# Minibinder variants against the hexapeptide repeat of succinyl-transferase

The target was the hexapeptide repeat of succinyl-transferase.

Target sequence: MLSESYHAYRSVRSELIRRFYTTFVKAQVRSYGSGLRVNGPTNLSRSTTLGDDVHFNGLEVNGEGEVEIGDHFHSGRDCIIHTQRHNYHGEELPYDDEMIHEPVVVEDNVWFGHRVIILPGVTIGEGAIVQAGSVVVEDVPKCAIVGGHPATQFSSRDEDHYDRLRSEQLDHER

Starting binder sequence: HLNIDFEDPERFNILAKELREFFQDAKDSGLSEKQFQEYKQENINKIYEMFGKERADRILDAIS

This is the structural model for those sequences.
């Protein structure tokens, strides 16, 4: 009885934690779809748009560059998307006072592991998987599995399998 | 601190509305009164950590 009461308390508390963090993201972003879930500290920007069924365990967007996150995106904890950098091509060292903004696009069904870092101007293709601890410095192709610093592709999803599951996913959303 | 524009009334009002609804739902969630008050205080403390004293005070006034 006490053990059951304790388990009921933890279940309710866990759900409330998700709703608490989700509340702030709804006030931050430009737009969000259905099914948004935020399970941990997440700090997004007014230039961020979210699709449907997006889940964050923890992600920060730095800068005011555009961020587009598609449907069914999942992040691990402690992820960062950078959308700006200093200009090192100018006439001052280590950089001048210009801030360069570049967009980041994360397509549908992308999964980030823990502690993933995305640099400005990167597009992450649908179905891609970014291994925990990776620093992504260039575009990631559809269904690629990338890892490392800098991240490079070391595997891929089976694209026929992905495409079949994607087709079923789209049929259910109709 | 979190990226919410406190000088934009629409954004501040969205935040206040969502938090009022969240705390009401937490009150109605099946927690005991003691559990609810402890949970509420934990979230108030997080709001201070997220926003700093001045902004957190303003949020809490708006949702009280």
């Amino acid at each position: 009885m006490l053990s059951e009461s304790y388990h009921a308390y933890r279940s309710v508390r866990s759900e409330l934690i998700r709703r608490f963090y989700t509340t702030f993201v709804k006030a931050q972003v430009r737009s969000y779809g259905s099914g948004l879930r935020v399970n941990g500290p997440t700090n997004l920007s007014r230039s961020t748009t979210l699709g449907d069924d997006v889940h964050f365990n923890g992600l920060e967007v730095n800068g005011e560059g555009e961020v587009e996150i598609g449907d069914h995106f999942h992040s691990g904890r402690d992820c960062i998307i950078h959308t700006q950098r200093h200009n090192y091509h100018g006439e001052e060292l280590p950089y001048d006072d210009e801030m360069i903004h570049e967009p980041v696009v994360v397509e549908d069904n992308v999964w980030f592991g823990h502690r993933v870092i995305i640099l400005p101007g990167v597009t992450i293709g649908e179905g891609a998987i970014v291994q925990a601890g990776s620093v992504v410095v260039e575009d990631v192709p559809k269904c690629a599995i990338v890892g490392g610093h800098p991240a490079t592709q070391f595997s891929s999803r089976d694209e026929d399998h992905y495409d079949r599951l994607r087709s079923e996913q789209l049929d259910h959303e109709r | 601190h979190l990226n919410i524009d406190f000088e934009d009334p629409e954004r501040f009002n969205i935040l206040a509305k969502e938090l009022r609804e969240f705390f009401q739902d937490a009150k109605d969630s099946g927690l005991s009164e003691k559990q609810f008050q402890e949970y509420k205080q934990e979230n108030i403390n997080k709001i201070y950590e997220m926003f700093g004293k001045e902004r957190a005070d303003r949020i809490l006034d708006a949702i009280s």

All structures and outcomes described here were computed, and none was measured experimentally.

## The binder's N-terminal loop

Leu2Asn, near the start of the binder chain, was computed to be neutral relative to the starting design. The leucine had rested against target Phe24 and Asn43, whereas the asparagine only grazed the latter. New contacts elsewhere, including binder Ile4 with target Ala27, may have offset the loss. The starting design remained the incumbent, the best design so far and the parent of the next mutant.

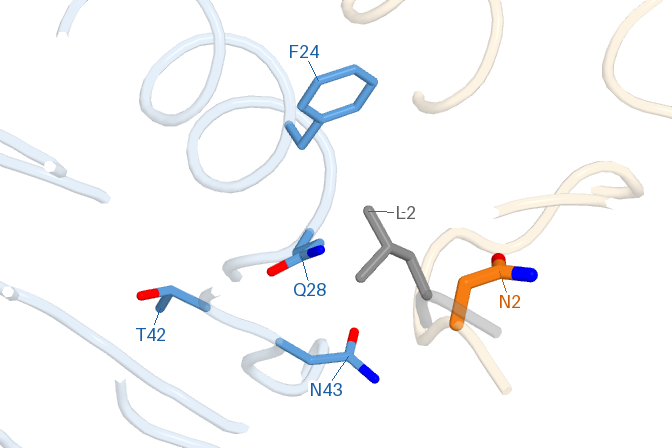
Leu2Asn beside target Phe24, Gln28 and Asn43, with the old side chain in gray, the new one in orange and target residues in blue. The close-ups each come from a single predicted structure, whose polar contacts are dashed; the text follows the consensus of the predictions, so the two can differ.

At the next loop position, Asn3Tyr was computed to be unfavorable. Binder Asn3 had formed a backbone hydrogen bond with target Asn43 while its side chain bonded to the backbone of target Leu44. Tyrosine reached farther and bonded to the backbone of target Val61 and Gly63, but the original bonds disappeared and binder Leu2 left target Phe24. The wider footprint apparently did not make up for those losses.

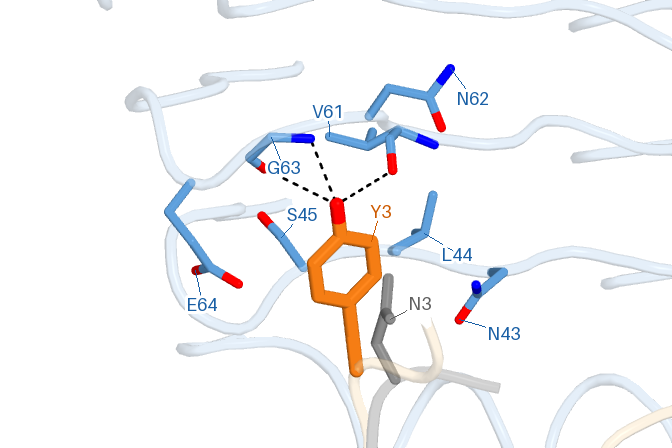
Asn3Tyr with target Asn43, Leu44, Ser45, Val61 and Gly63.

The loop substitution Asp5His was also computed to be unfavorable. Aspartate had formed a salt bridge with target Arg46, and histidine simply lay against that residue. Because histidine is mostly uncharged at neutral pH, the loss of charge pairing was the likely cause.

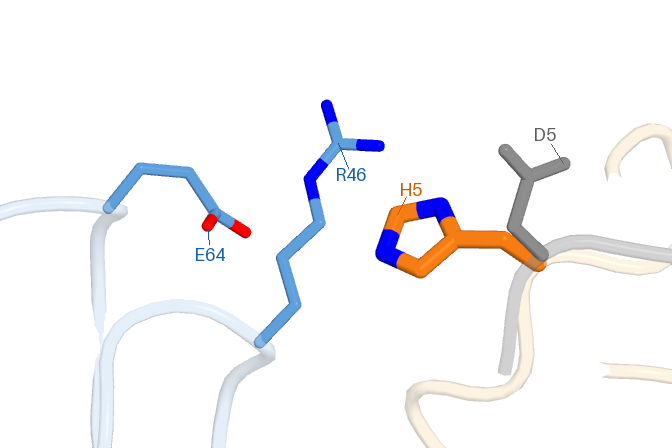
Asp5His with target Arg46 and Glu64.

## The helical face of the binder

In helix 2, Lys46Arg was computed to be unfavorable despite conserving charge. Both side chains touched target Phe20, but the arginine brought its positive charge close to target Arg13, which suggested repulsion. The mutant also lost the hydrogen bond from binder Arg11 to the backbone of target Ala27, and binder Met50 parted from target Tyr21.

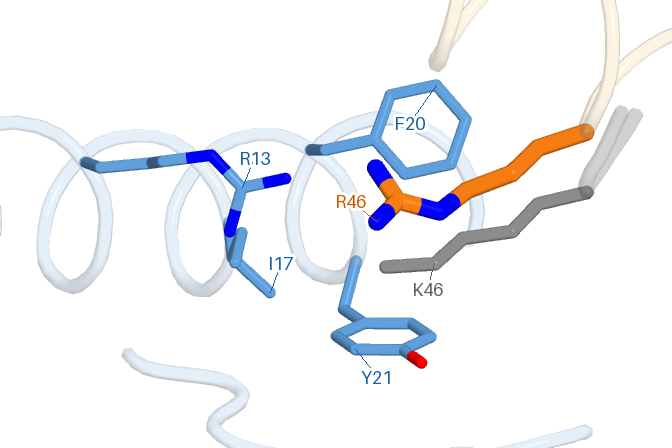
Lys46Arg with target Arg13, Ile17, Phe20 and Tyr21.

Leu15Phe, in helix 1, was computed to be strongly unfavorable. Leucine had fitted against target Phe24 and Ala27, and with phenylalanine the binder could not be placed reliably on the target. The rigid ring may have been too bulky for this site, although there were no dependable new contacts against which to check that reading.

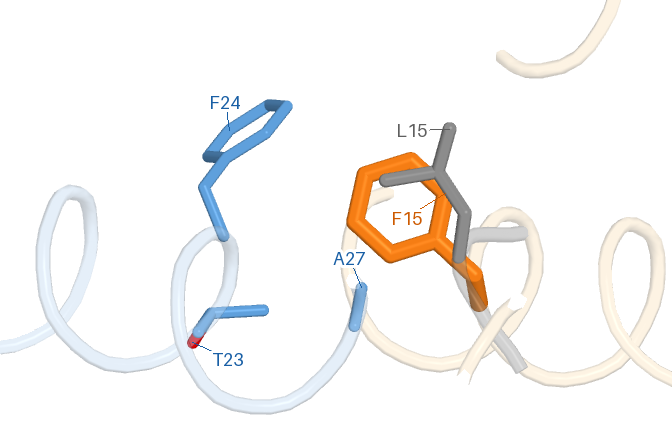
Leu15Phe with target Thr23, Phe24 and Ala27.

One helical turn along, Leu19Gln was computed to be neutral and was not carried forward. Leucine had touched target Thr23 and Phe24. Glutamine stayed against the ring and hydrogen-bonded to the threonine, so a polar side chain was probably tolerated because its amide found a partner.

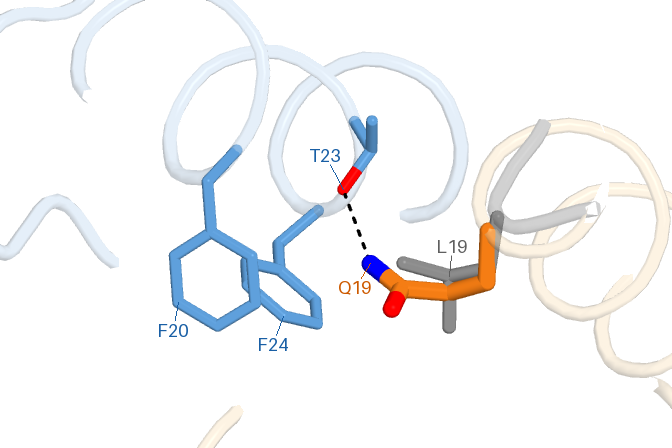
Leu19Gln with target Phe20, Thr23 and Phe24.

The charge reversal Glu18Lys, also in helix 1, was computed to be strongly unfavorable. Glutamate had lain against target Thr23, while lysine met target Lys26 instead, and binder Ile14 lost its contact with target Ala27. Placing a positive side chain beside a target helix already rich in lysine and arginine plausibly contributed to the penalty.

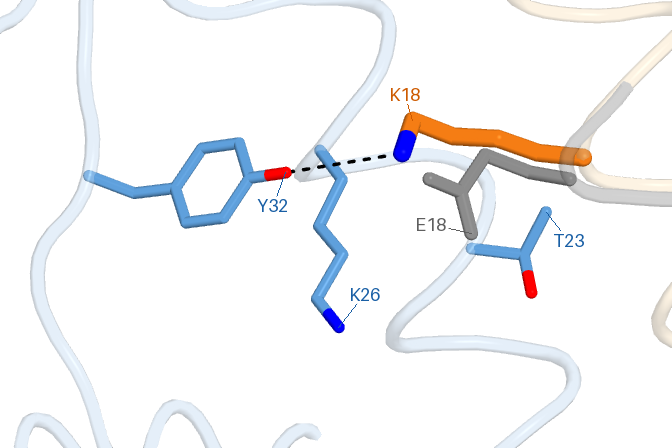
Glu18Lys with target Thr23, Lys26 and Tyr32.

For Ala26Gly, late in helix 1, the computed effect was unfavorable. The alanine methyl group had sat against target Leu16, which glycine scarcely reached. Glycine also tends to destabilize helices, so both the lost nonpolar contact and a more flexible backbone could have mattered.

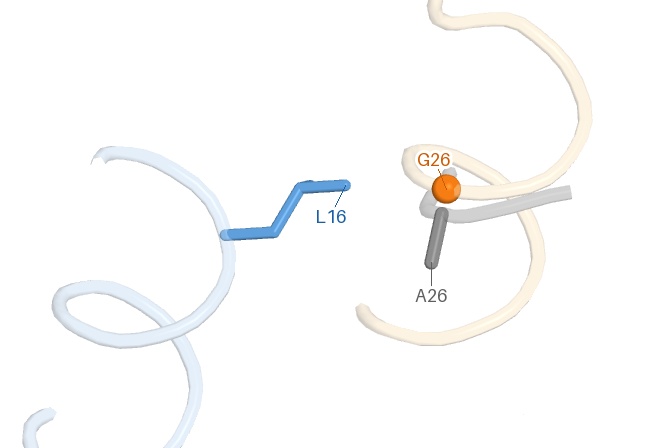
Ala26Gly with target Leu16.

## Around target Asn43 and Phe24

Back in the N-terminal loop, Asn3Ser was computed to be unfavorable. Serine preserved the backbone hydrogen bond to target Asn43, but it no longer nestled against that residue or bonded to the backbone of target Leu44. Its hydroxyl was probably too close to the main chain to reach as far as the asparagine amide.

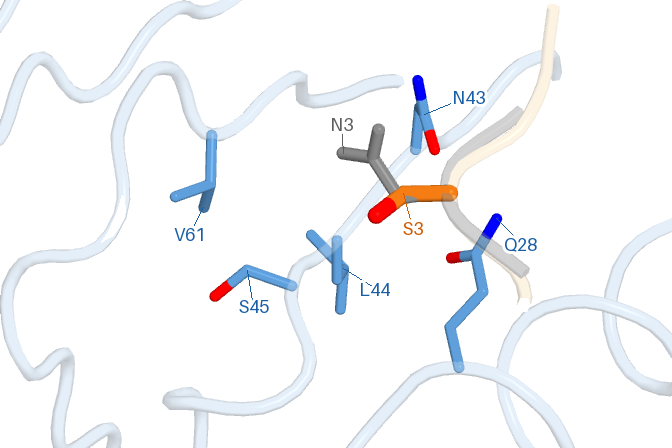
Asn3Ser with target Asn43, Leu44 and Ser45.

The helix 2 mutant Met50Val was computed to be unfavorable. Methionine had stretched across an aromatic patch formed by target Phe20, Tyr21 and Phe24, whereas valine made no consistent contact with the target. A long, flexible side chain can mold itself to neighboring rings, and the short, branched valine appeared to lack the reach.

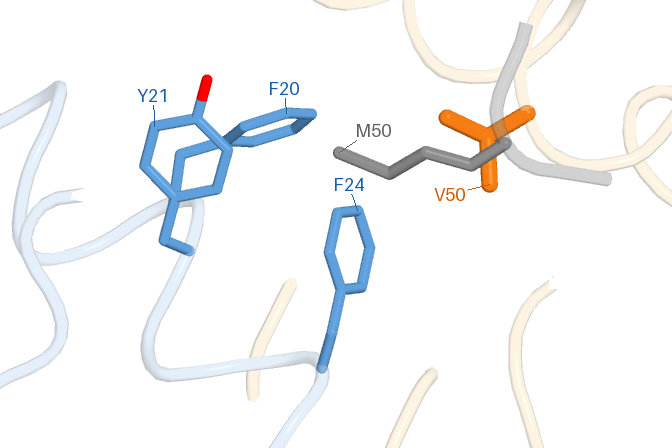
Met50Val with target Phe20, Tyr21 and Phe24.

Early in helix 1, Arg11Phe was computed to be strongly unfavorable. Arginine had hydrogen-bonded to the backbone of target Ala27 and Val29, where the target helix ends. Phenylalanine, unable to donate such bonds, settled against target Thr23, Phe24 and Ala27. The binder shifted, and its Leu15 moved from target Phe24 and Ala27 to Phe20 and Thr23, suggesting that the arginine had helped hold the helices in register.

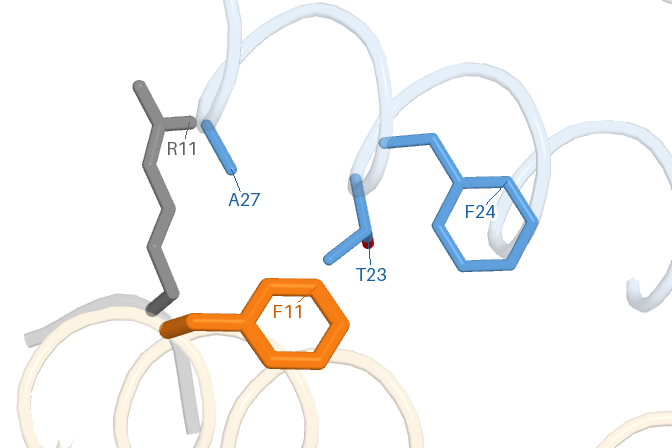
Arg11Phe with target Thr23, Phe24 and Ala27, the old binder being superimposed on the new pose.

Asn3Thr, another substitution in the loop, was computed to be unfavorable. Like serine, threonine retained only the backbone hydrogen bond to target Asn43. Every replacement tried at this position lost the bond to the backbone of target Leu44, which pointed to a preference for the length and geometry of asparagine.

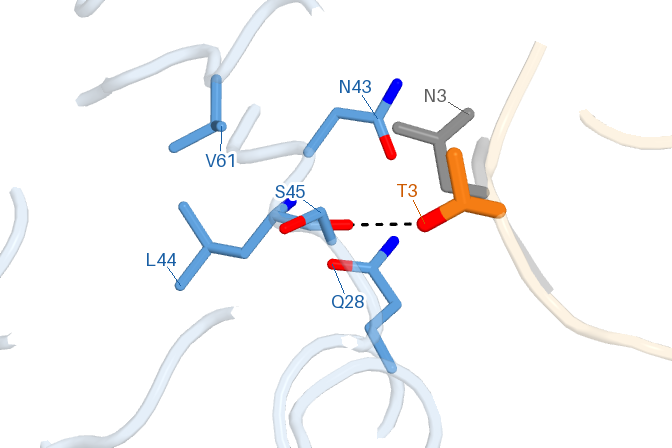
Asn3Thr with target Asn43, Leu44 and Ser45.

The computed effect of Met50Arg in helix 2 was strongly unfavorable. Where methionine had covered target Phe20, Tyr21 and Phe24, arginine merely brushed Tyr21, and binder Leu19 also lost contact with target Phe24. Taken with the valine mutant, this implied that the patch called for nonpolar character as well as length. The starting design was still the incumbent.

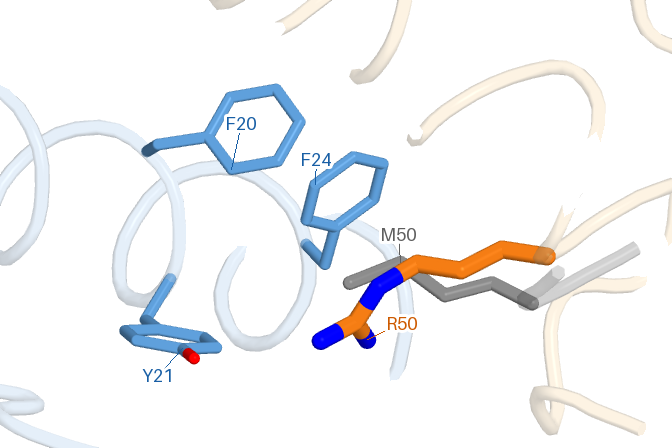
Met50Arg with target Phe20, Tyr21 and Phe24.

## Helix 2 along the target helix

The binder substitution Asn43Met was computed to be favorable, and this mutant became the incumbent. Both the old and new side chains lay against target Phe20, so the contacts alone did not explain the gain. One plausible reason was that methionine offered the ring a nonpolar surface and avoided the cost of shielding a polar amide from water.

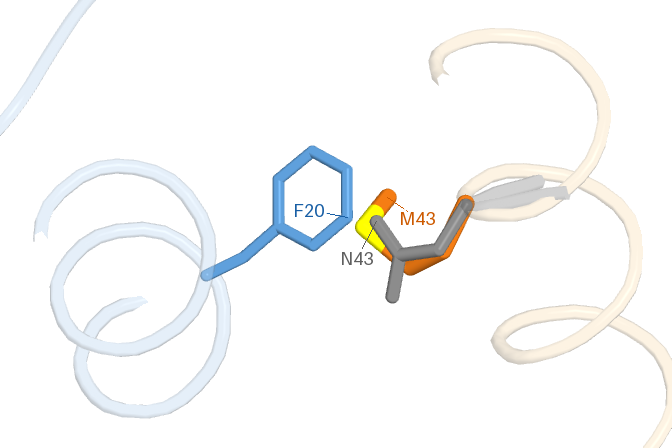
Asn43Met in the binder with target Phe20.

Added to that incumbent, Phe51Leu was computed to be favorable and was kept as well. Leucine touched target Phe24 just as phenylalanine had, leaving no change of partner to account for the result. The smaller, more adaptable side chain may have fitted more easily beside the target ring.

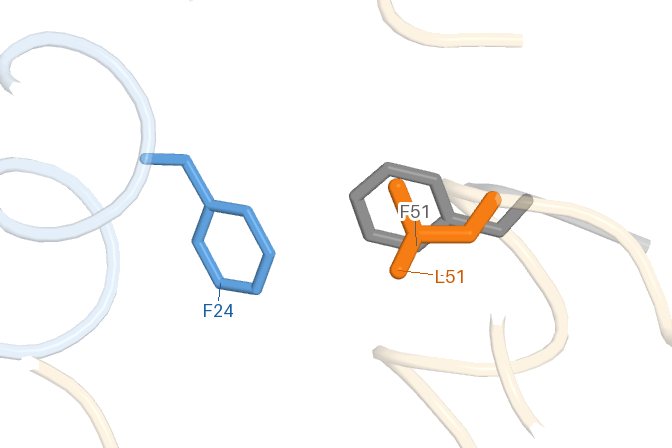
Phe51Leu with target Phe24.

On the Asn43Met/Phe51Leu background, Tyr39Phe was computed to be favorable and gave the next incumbent. Tyrosine had contacted target Arg13 and Leu16 and hydrogen-bonded to the Leu16 backbone. Phenylalanine gave up that bond, stayed against both residues and also reached target Ile17. Removing the hydroxyl probably let the ring sit better in a largely nonpolar site, where the bond may have been worth less than the fit.

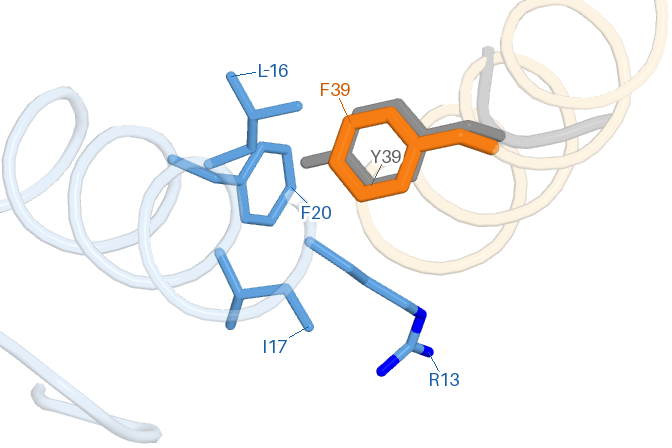
Tyr39Phe with target Arg13, Leu16, Ile17 and Phe20.

## Helix 1 opposite target Arg19

Phe22Val was computed to be neutral against the Tyr39Phe/Asn43Met/Phe51Leu incumbent and was not retained. Phenylalanine had spanned target Leu16, Arg19 and Phe20, of which valine reached only Arg19. Nearby, binder Leu19 gained contact with target Phe20, and binder Leu15 exchanged target Ala27 for Thr23. This rearrangement may have compensated for the smaller side chain.

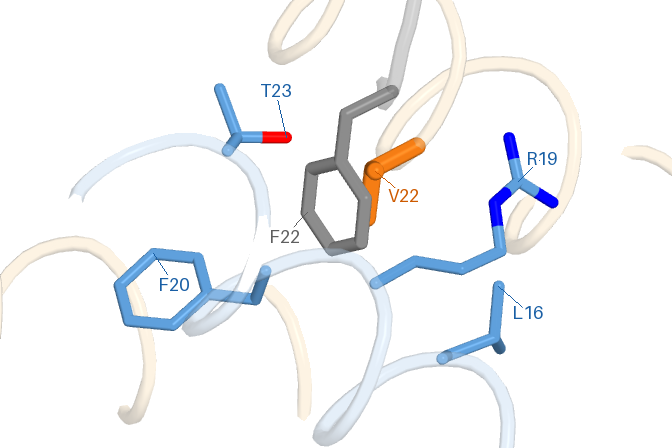
Phe22Val with target Leu16, Arg19, Phe20 and Thr23.

At the same position, Phe22Leu was likewise computed to be neutral, leaving the incumbent unchanged. Leucine preserved the contacts with target Leu16, Arg19 and Phe20. Among other adjustments, binder Lys46 gained a hydrogen bond to target Tyr21 while binder Phe39 lost touch with target Ile17. An aromatic ring therefore seemed dispensable at binder position 22.

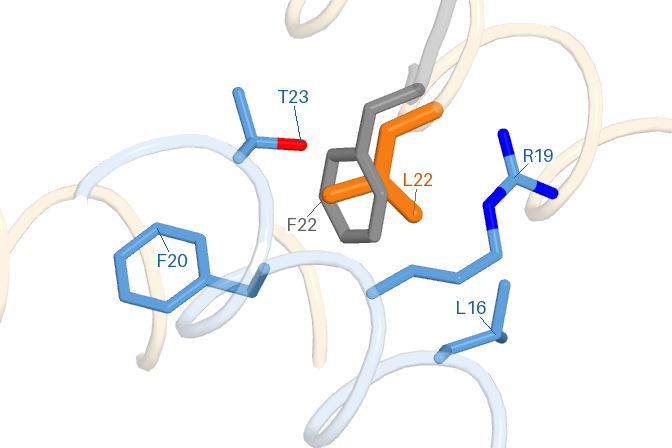
Phe22Leu with target Leu16, Arg19, Phe20 and Thr23.

## The interface as a whole

The best design overall was Tyr39Phe/Asn43Met/Phe51Leu, with all its substitutions in helix 2. It was computed to be far more favorable than the starting design, and its interface was predicted with confidence.

Final binder sequence: HLNIDFEDPERFNILAKELREFFQDAKDSGLSEKQFQEFKQEMINKIYEMLGKERADRILDAIS

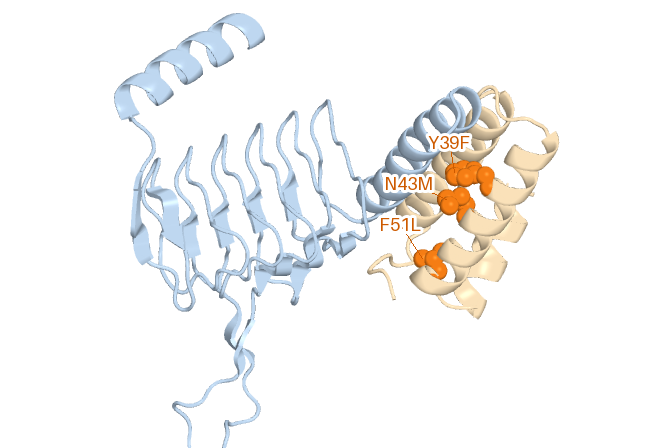
The whole final complex, with the target in pale blue, the binder in pale orange and the side chains changed by Tyr39Phe/Asn43Met/Phe51Leu as orange spheres.

The predictions favored a binder that covered target Leu16, Ile17, Phe20, Tyr21 and Phe24 with nonpolar side chains of suitable size. On helix 2, that meant phenylalanine at 39, methionine at 43 and 50, and leucine at 51. On helix 1, leucine was preferred to phenylalanine at 15 and alanine to glycine at 26. Other binder sites were more forgiving, since position 19 accepted glutamine and position 22 accepted leucine or valine.

Around this core, the predictions favored specific polar partners: binder Asn3 for target Asn43 and Leu44, and binder Arg11 for the backbone of target Ala27 and Val29. Acidic residues appeared to suit the target's arginines. Binder Asp25 and Glu42 paired with target Arg19 and Arg13, respectively, though neither was varied. Aspartate was also preferred to histidine at binder position 5, although its salt bridge was absent from the final model.

The changes to avoid, according to the predictions, were lysine or arginine brought close to target Lys26 or Arg13, a short or charged side chain at binder position 50, an aromatic ring at binder position 11 or 15, and any loss of the hydrogen bonds from binder Asn3 to the target strand.